Shaping an antibody to a helical face of a Coat F domain protein

A helical surface poses an awkward chemical problem. Most of its backbone is already hydrogen bonded to itself, so a binder has to recognize it largely through side chains. On this target, a Coat F domain-containing protein from Eubacteriales, those side chains are mixed: leucine, valine and methionine lie among glutamines, glutamates and arginines. A binder has to cover the nonpolar groups without leaving their polar neighbours cut off from both water and a partner.

The target sequence is: MHMGKLTEMERLAIEEQLRAEELCARKVQLYMSVTRDPAVQSVLQQMAEKGQRHVSTLNGMLQDAGFNSSMAQH

The starting binder is an antibody Fv with these variable domains: VH: EVQLVQSGAEVKKPGASVKVSCKASGYTFTDHAIHWVRQAPGQGLEWIGGIVVIDGITYYRRKFQGRVTMTADTSTSTVYMELSSLRSEDTAVYYCARLMVSDVLVRLVLDYWGQGTLVTVSS VL: DVQVTQSPSSLSASVGDRVTITCRSSQSLEFSEGKNFLSWYLHKPGKAPQLLIYDASTRASGVPDRFSGSGSGTDFTLTISSLQPEDFATYYCLQTRDSPWTFGQGTKVEIK

A model of the two together, with the target as the first chain:
């Protein structure tokens, strides 16, 4: 049984990935504030930008399939 | 509600040390960092450094390196800042402030602040 | 070090006035598309500083909508659309793009 673009299992996998990206974003923010090395700071900034793009893409997939993305806000 | 409550005013002589406490409540202490900022009389705000409270990783502004130590006690949800070899130029109000941590965007922002602790260094 | 300069250093205003404070950085504070490491704080003597605006333009929770922030890169503005009695304070911008983090020198808003 498929609901347009996503199956139920695909929806659950996307929501789990969104939670993982949110945890990563929180960790990156935390350690960016205490990082001395400019090279490490640069890597953390790149990780944050990439993670934000992943969140945007995954939320877009949920919205295109008609699912509520409010779960990702927590 | 989120609160940061600091220890009381201190008067010190040059060469002494001071240890200021900052007790957090109303949030998960170990999810955040605490940064310290000071304001000397007639001056603006000056960032000192910060600590990630869960693992004690610190970063200090270069001018304070070697004189400042920040520690956290997770059992009491308290951060301490100790400044040694005090000089008259260290007379200031010292603030602790919480680093905002969010699920979505990387932000290096101080969202909640303590009430301040006046440290006076005089002969 | 990144230099951050506020203008004016002080101003006198009446309740109801529109107030504009600028913050200029010696280098770009842009993080990614439209995001900037620039925040604004309100500070009254004897009180804790209060976050007003972060990411240059986002109001913090509980901050009245008369406060707005704008700008990107090196030039930023805090606007108070209609000054209230509780708004007489010193205002600071803070850059957190590069270590060490640096505040502007402050703008004191006084009663005329």

Binder residues are marked HC for the heavy chain and LC for the light chain, numbered sequentially along each. Every structure here is predicted, and every outcome reflects a model's assessment of the interface rather than a measurement. Each variant is made from, and compared with, the best design so far, called the baseline.

In the starting model, HC Val52 and HC Ile57 of CDR-H2 lie against target Tyr31 and Val34, while CDR-H3 spreads across target Arg26, Gln29, Leu30 and Met32. Target Ser33 meets both chains and hydrogen bonds to HC His35. The light chain also reaches target Gln45 and Glu49.

HC A33H, in CDR-H1, comes out far behind in the prediction. The alanine only grazes target Leu30 and Ser33, and with histidine the model cannot place the binder reliably, so there are no new contacts to read. A residue that makes little contact does not necessarily have room around it, and the ring may simply not fit.

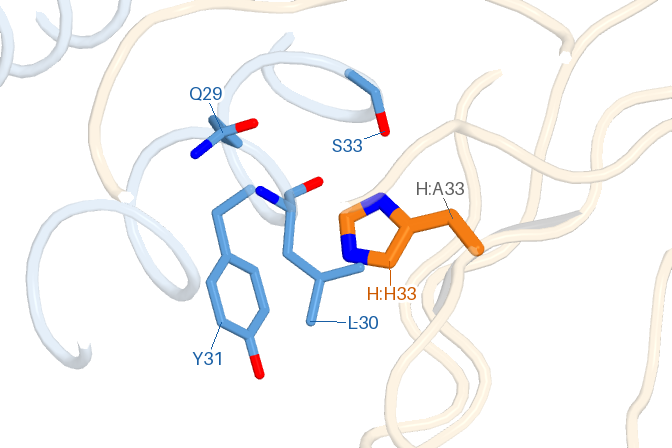
HC A33H is overlaid on the earlier design's pose near target Leu30 and Ser33, with the old side chain gray, the new one orange and target residues blue. Each close-up shows one of several predicted models, with close polar atoms joined by dashes; the discussion ignores those that don't recur across predictions.

The pair HC D103N/LC S99K is more likely to bind, by the model. In CDR-H3, HC Asp103 forms a salt bridge with target Arg26 but also sits against the like charge of target Glu22. Asparagine is neutral, can both donate and accept, and hydrogen bonds to each of them. In CDR-L3, LC Ser99 has no lasting contact, whereas the longer lysine hydrogen bonds to the backbone of target Met32 and Thr35 and rests on Ser33 and Val34. The target helix ends here, and the free carbonyls at such an end generally welcome a positive donor.

HC Leu105 loses a backbone hydrogen bond to target Gln29 along the way. Both swaps make chemical sense, but their contributions cannot be separated, and both enter the baseline.

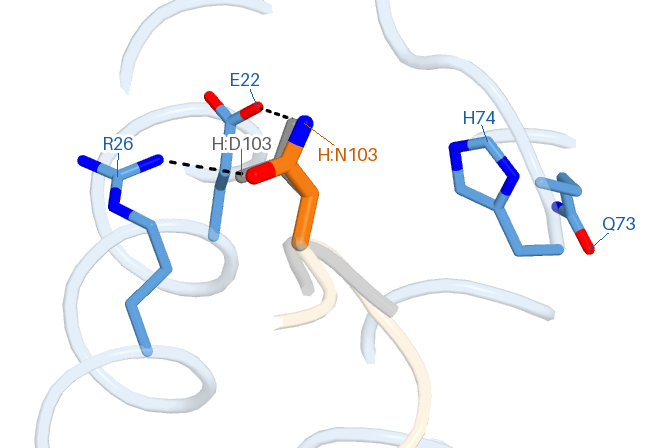
HC D103N is shown with target Glu22, Arg26, Gln73 and His74.

With HC M100L, in CDR-H3, the prediction is essentially unchanged. Methionine and leucine alike only brush target Gln29, which suggests that the interface hardly senses this exchange of nonpolar side chains. The baseline keeps methionine.

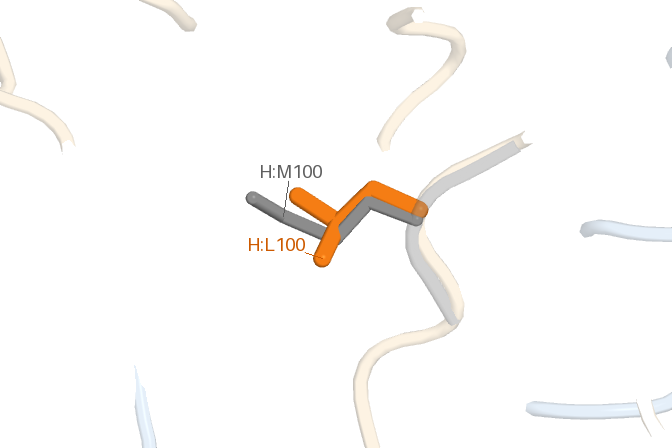
HC M100L is shown, with no target residue near enough to draw.

HC V52I/LC K99R is expected to be a weaker binder. Isoleucine touches the same target residues as valine: Leu30, Tyr31 and Val34. Arginine keeps the lysine's hydrogen bonds and adds one to the backbone of target Ser33, but its packing shifts from target Ser33 and Val34 to Thr35. Nearby, HC Asp55 no longer rests on target Tyr31, nor HC Tyr59 on target Thr35. The extra bulk may nudge these neighbours aside, though either swap could be responsible. Neither is kept.

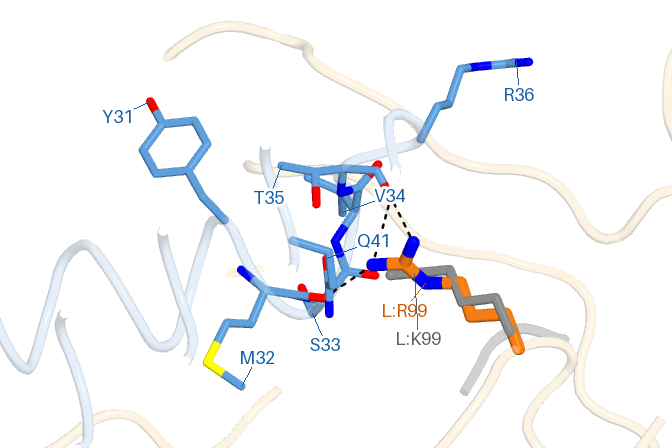
LC K99R appears beside the target stretch from Tyr31 to Arg36.

HC Y59L, in CDR-H2, comes out ahead in the prediction. Both side chains lie against target Val34, Thr35 and Arg36, where the helix turns into a loop, so the differences are in the surroundings. Framework residue HC Tyr60 gains a backbone hydrogen bond to target Arg36, and LC Lys99 trades contact with target Val34 for Arg36. The smaller leucine plausibly lets that arginine settle against the antibody, even though this brings it near the positive charge of HC Arg62. Leucine joins the baseline.

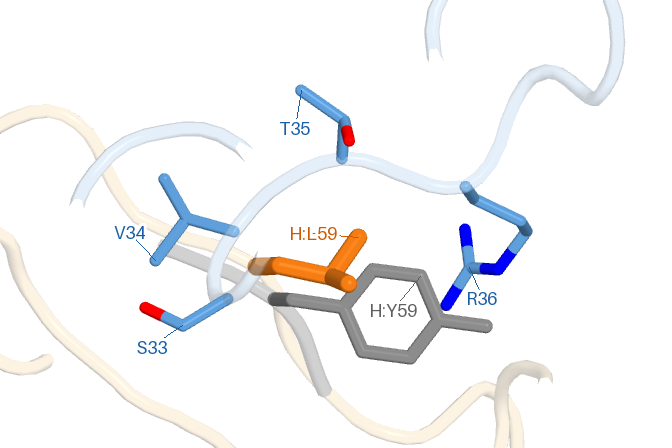
HC Y59L is shown with target Ser33, Val34, Thr35 and Arg36.

The model rates HC R107S, in CDR-H3, as more likely to bind. The arginine scarcely reaches target Gln29, while the serine makes a backbone hydrogen bond with it. Packing also spreads: HC Val106 gains target Val28, HC Leu108 gains target Gln29, and LC Phe31 gains target Ala48. A reasonable reading is that removing a long, charged side chain allows the whole loop to sit closer. The swap is carried forward.

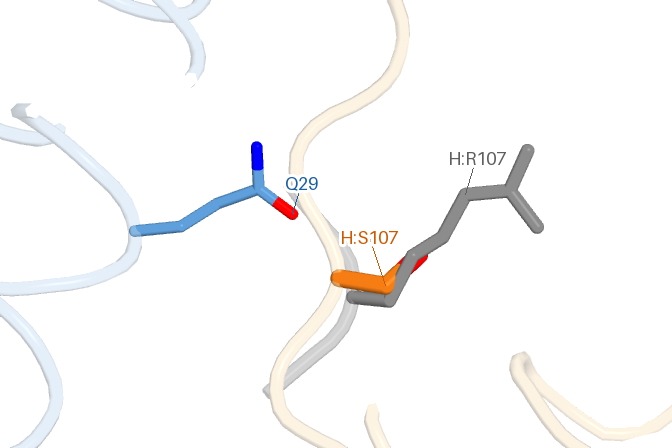
HC R107S is shown next to target Gln29.

HC S102P, in the same loop, falls behind in the prediction. The backbone hydrogen bond to target Gln29 survives, and proline adds packing against that residue, so the contacts do not explain the loss. Proline's restricted backbone may suit this loop poorly. Serine stays.

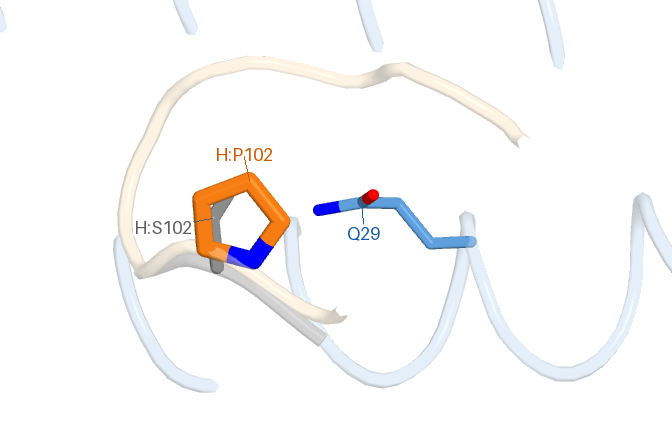
HC S102P is shown next to target Gln29.

HC V101D/V106T, also in CDR-H3, is expected to be a much weaker binder. HC Val101 lies against target Arg26 and Leu30; aspartate forms a salt bridge with the arginine but gives up the leucine. HC Val106 fits against target Val28, Gln29 and Ala48; threonine, similar in shape but polar, exchanges that packing for hydrogen bonding to Gln29. HC Asn103 also loses its hydrogen bond to target Arg26. Polar groups must shed water to enter an interface, and the new bonds probably fail to repay both that cost and the lost nonpolar contact. The effect cannot be assigned to either swap alone, and both valines remain.

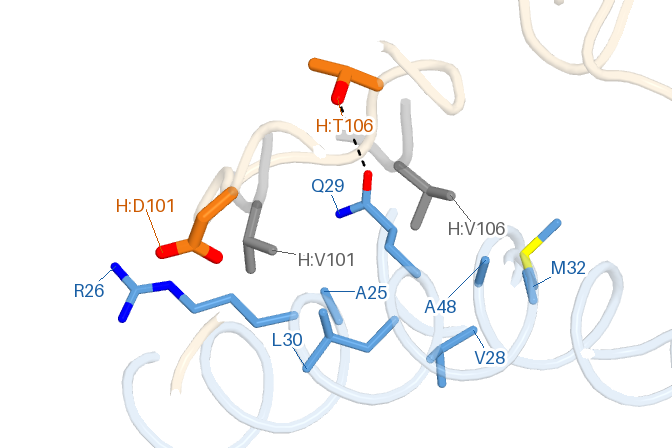
HC V101D/V106T is shown among target Arg26, Val28, Gln29, Leu30 and Ala48.

HC L99W, at the base of CDR-H3, is less likely to bind, by the model. Leucine spans target Leu30 and Ser33. Tryptophan keeps Ser33 and hydrogen bonds to the backbone of target Gln29, but no longer packs against Leu30. Further along the loop, HC Val104 loses target Val55 and HC Val106 loses target Val28. The large ring seems to shift the fit, at a cost that a new salt bridge between LC Glu33 and target Arg53 does not cover. The swap is dropped.

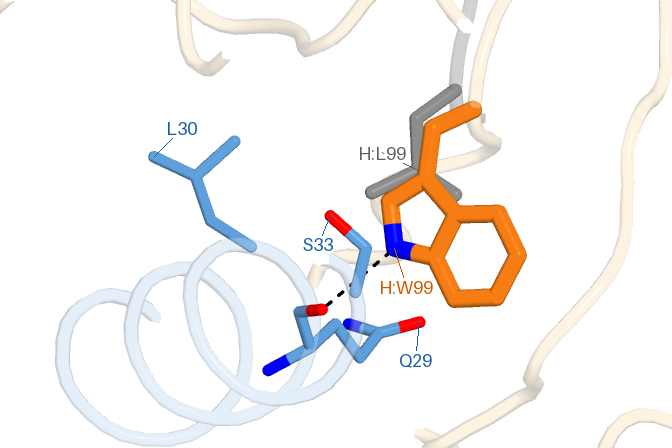
HC L99W is shown with target Gln29, Leu30 and Ser33.

HC L99I comes out behind in the prediction. Isoleucine matches leucine in size but branches closer to the backbone, and it holds target Ser33 while losing Leu30. The contacts of HC Val104 with target Val55 and HC Val106 with target Val28 again disappear, although HC His35 and HC Leu105 gain hydrogen bonds. Shape appears to matter here as well as volume, and leucine is retained.

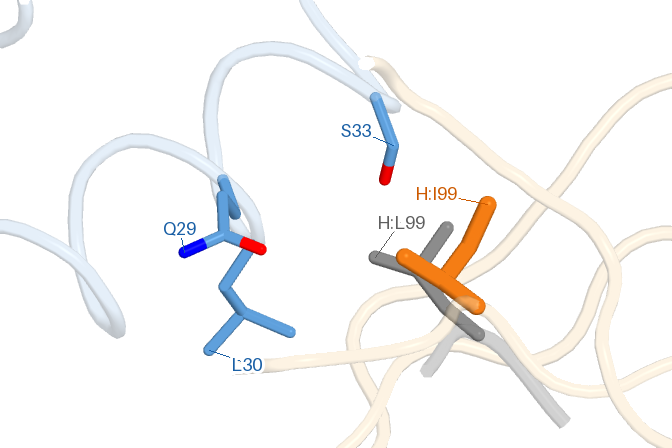
HC L99I is shown with target Gln29, Leu30 and Ser33.

HC L59Y, which restores the starting tyrosine, is expected to bind more weakly. The position still touches target Val34, Thr35 and Arg36, but the backbone hydrogen bond between HC Tyr60 and target Arg36 is lost, and HC Arg62 parts from that arginine. This mirrors the earlier swap and supports the idea that leucine helps through what it lets its neighbours do. The baseline keeps leucine.

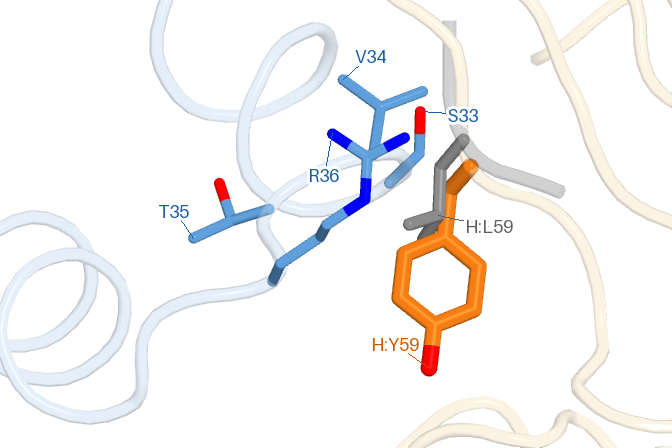
HC L59Y is shown with target Ser33, Val34, Thr35 and Arg36.

By the model, HC L99S is far less likely to bind. Where leucine covers target Leu30 and Ser33, the small, polar serine makes only glancing contact with Leu30. Tryptophan, isoleucine and serine all give up packing on that target leucine, and serine loses Ser33 too, which may explain its larger drop. The baseline is unchanged.

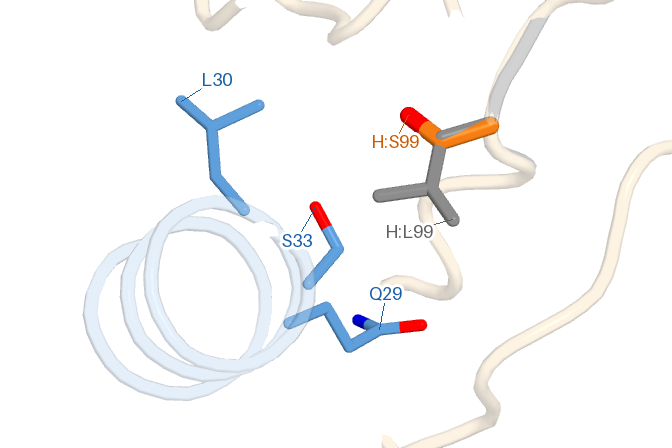
HC L99S is shown with target Gln29, Leu30 and Ser33.

HC V52W, in CDR-H2, trails the baseline in the prediction. Tryptophan meets target Leu30, Tyr31 and Val34 just as valine does, while HC Asp55 loses both its hydrogen bond and its packing with target Tyr31. As in the variant containing isoleucine here, added bulk finds no new partner and may crowd the patch. Valine stays.

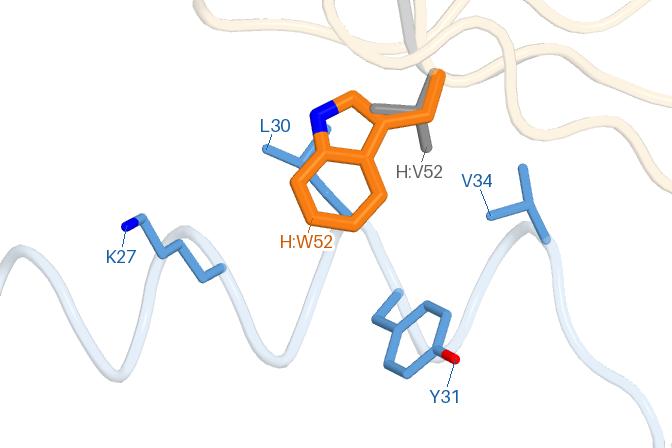
HC V52W is shown with target Lys27, Leu30, Tyr31 and Val34.

HC A33M is predicted to be a far weaker binder. Alanine's light touch on target Leu30 and Ser33 gives way to a complex that the model cannot settle with confidence. Since flexible, nonpolar methionine fares like the rigid, polar histidine, size is the likely common cause. Alanine is kept.

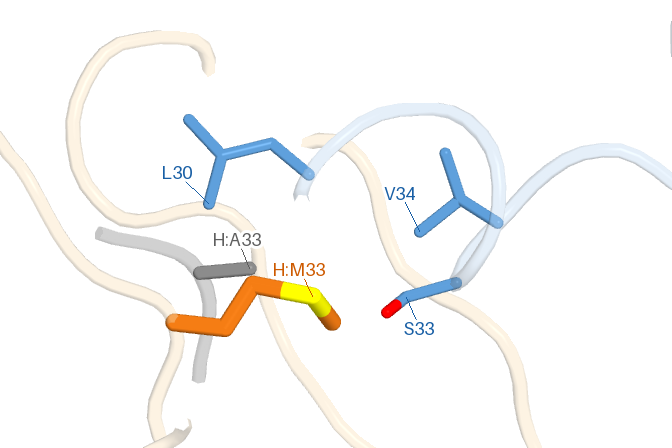
HC A33M is shown with target Leu30, Ser33 and Val34.

HC D55I/I57M, in CDR-H2, comes out about level in the prediction. HC Asp55 hydrogen bonds to target Tyr31 and lies against it, whereas isoleucine hardly reaches it. At HC position 57, methionine keeps target Val34 but loses Tyr31, and HC Val52 loses that tyrosine too. The grip on target Tyr31 may therefore be dispensable, unless the swaps compensate in some unseen way. This also cautions against blaming the results at HC position 52 on lost Tyr31 contacts alone. Neither swap is adopted.

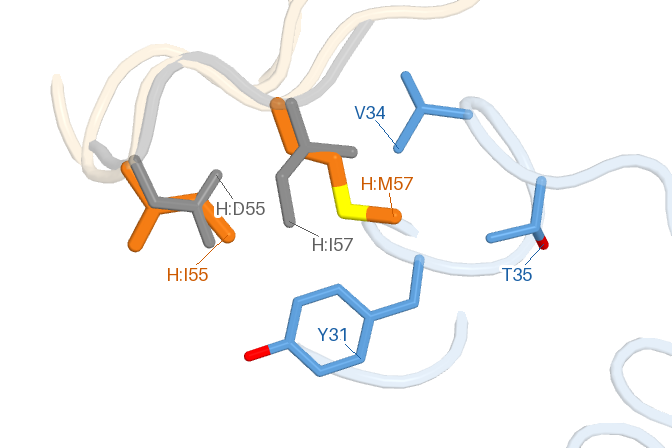
HC D55I/I57M is shown with target Tyr31, Val34 and Thr35.

The best design overall carries HC Y59L/D103N/R107S and LC S99K. It comes out far ahead of the start in the prediction, although the model is only moderately confident of its interface.

Its sequences are: VH: EVQLVQSGAEVKKPGASVKVSCKASGYTFTDHAIHWVRQAPGQGLEWIGGIVVIDGITLYRRKFQGRVTMTADTSTSTVYMELSSLRSEDTAVYYCARLMVSNVLVSLVLDYWGQGTLVTVSS VL: DVQVTQSPSSLSASVGDRVTITCRSSQSLEFSEGKNFLSWYLHKPGKAPQLLIYDASTRASGVPDRFSGSGSGTDFTLTISSLQPEDFATYYCLQTRDKPWTFGQGTKVEIK

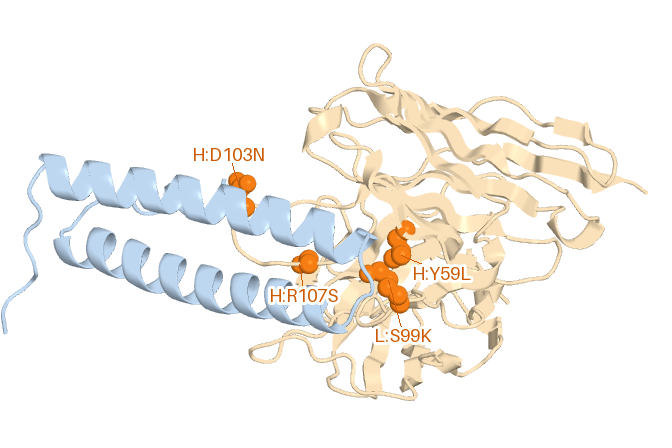
The whole final complex is shown with the target pale blue, the binder pale orange and the side chains that differ from the start as orange spheres.

For this target, the predictions favor a core of modestly sized nonpolar side chains: leucine at HC 99 against target Leu30 and Ser33, valine at HC 52 beside target Val34, and valines at HC 101 and 106, judged as a pair. They favor small residues where a close approach seems to matter, with alanine at HC 33 and serine at HC 107, which joins HC Ser102 in backbone hydrogen bonding to target Gln29. At the edges, they prefer leucine to tyrosine at HC 59 near target Arg36, along with the combination of a neutral amide at HC 103, by target Glu22 and Arg26, and lysine at LC 99, by the backbone at the helix end.

They disfavor bulk at HC 33 and 52, proline at HC 102, and trading the nonpolar packing of CDR-H3 for polar contacts. In these models, an added hydrogen bond or salt bridge does not rescue a variant that loses its fit against target Leu30.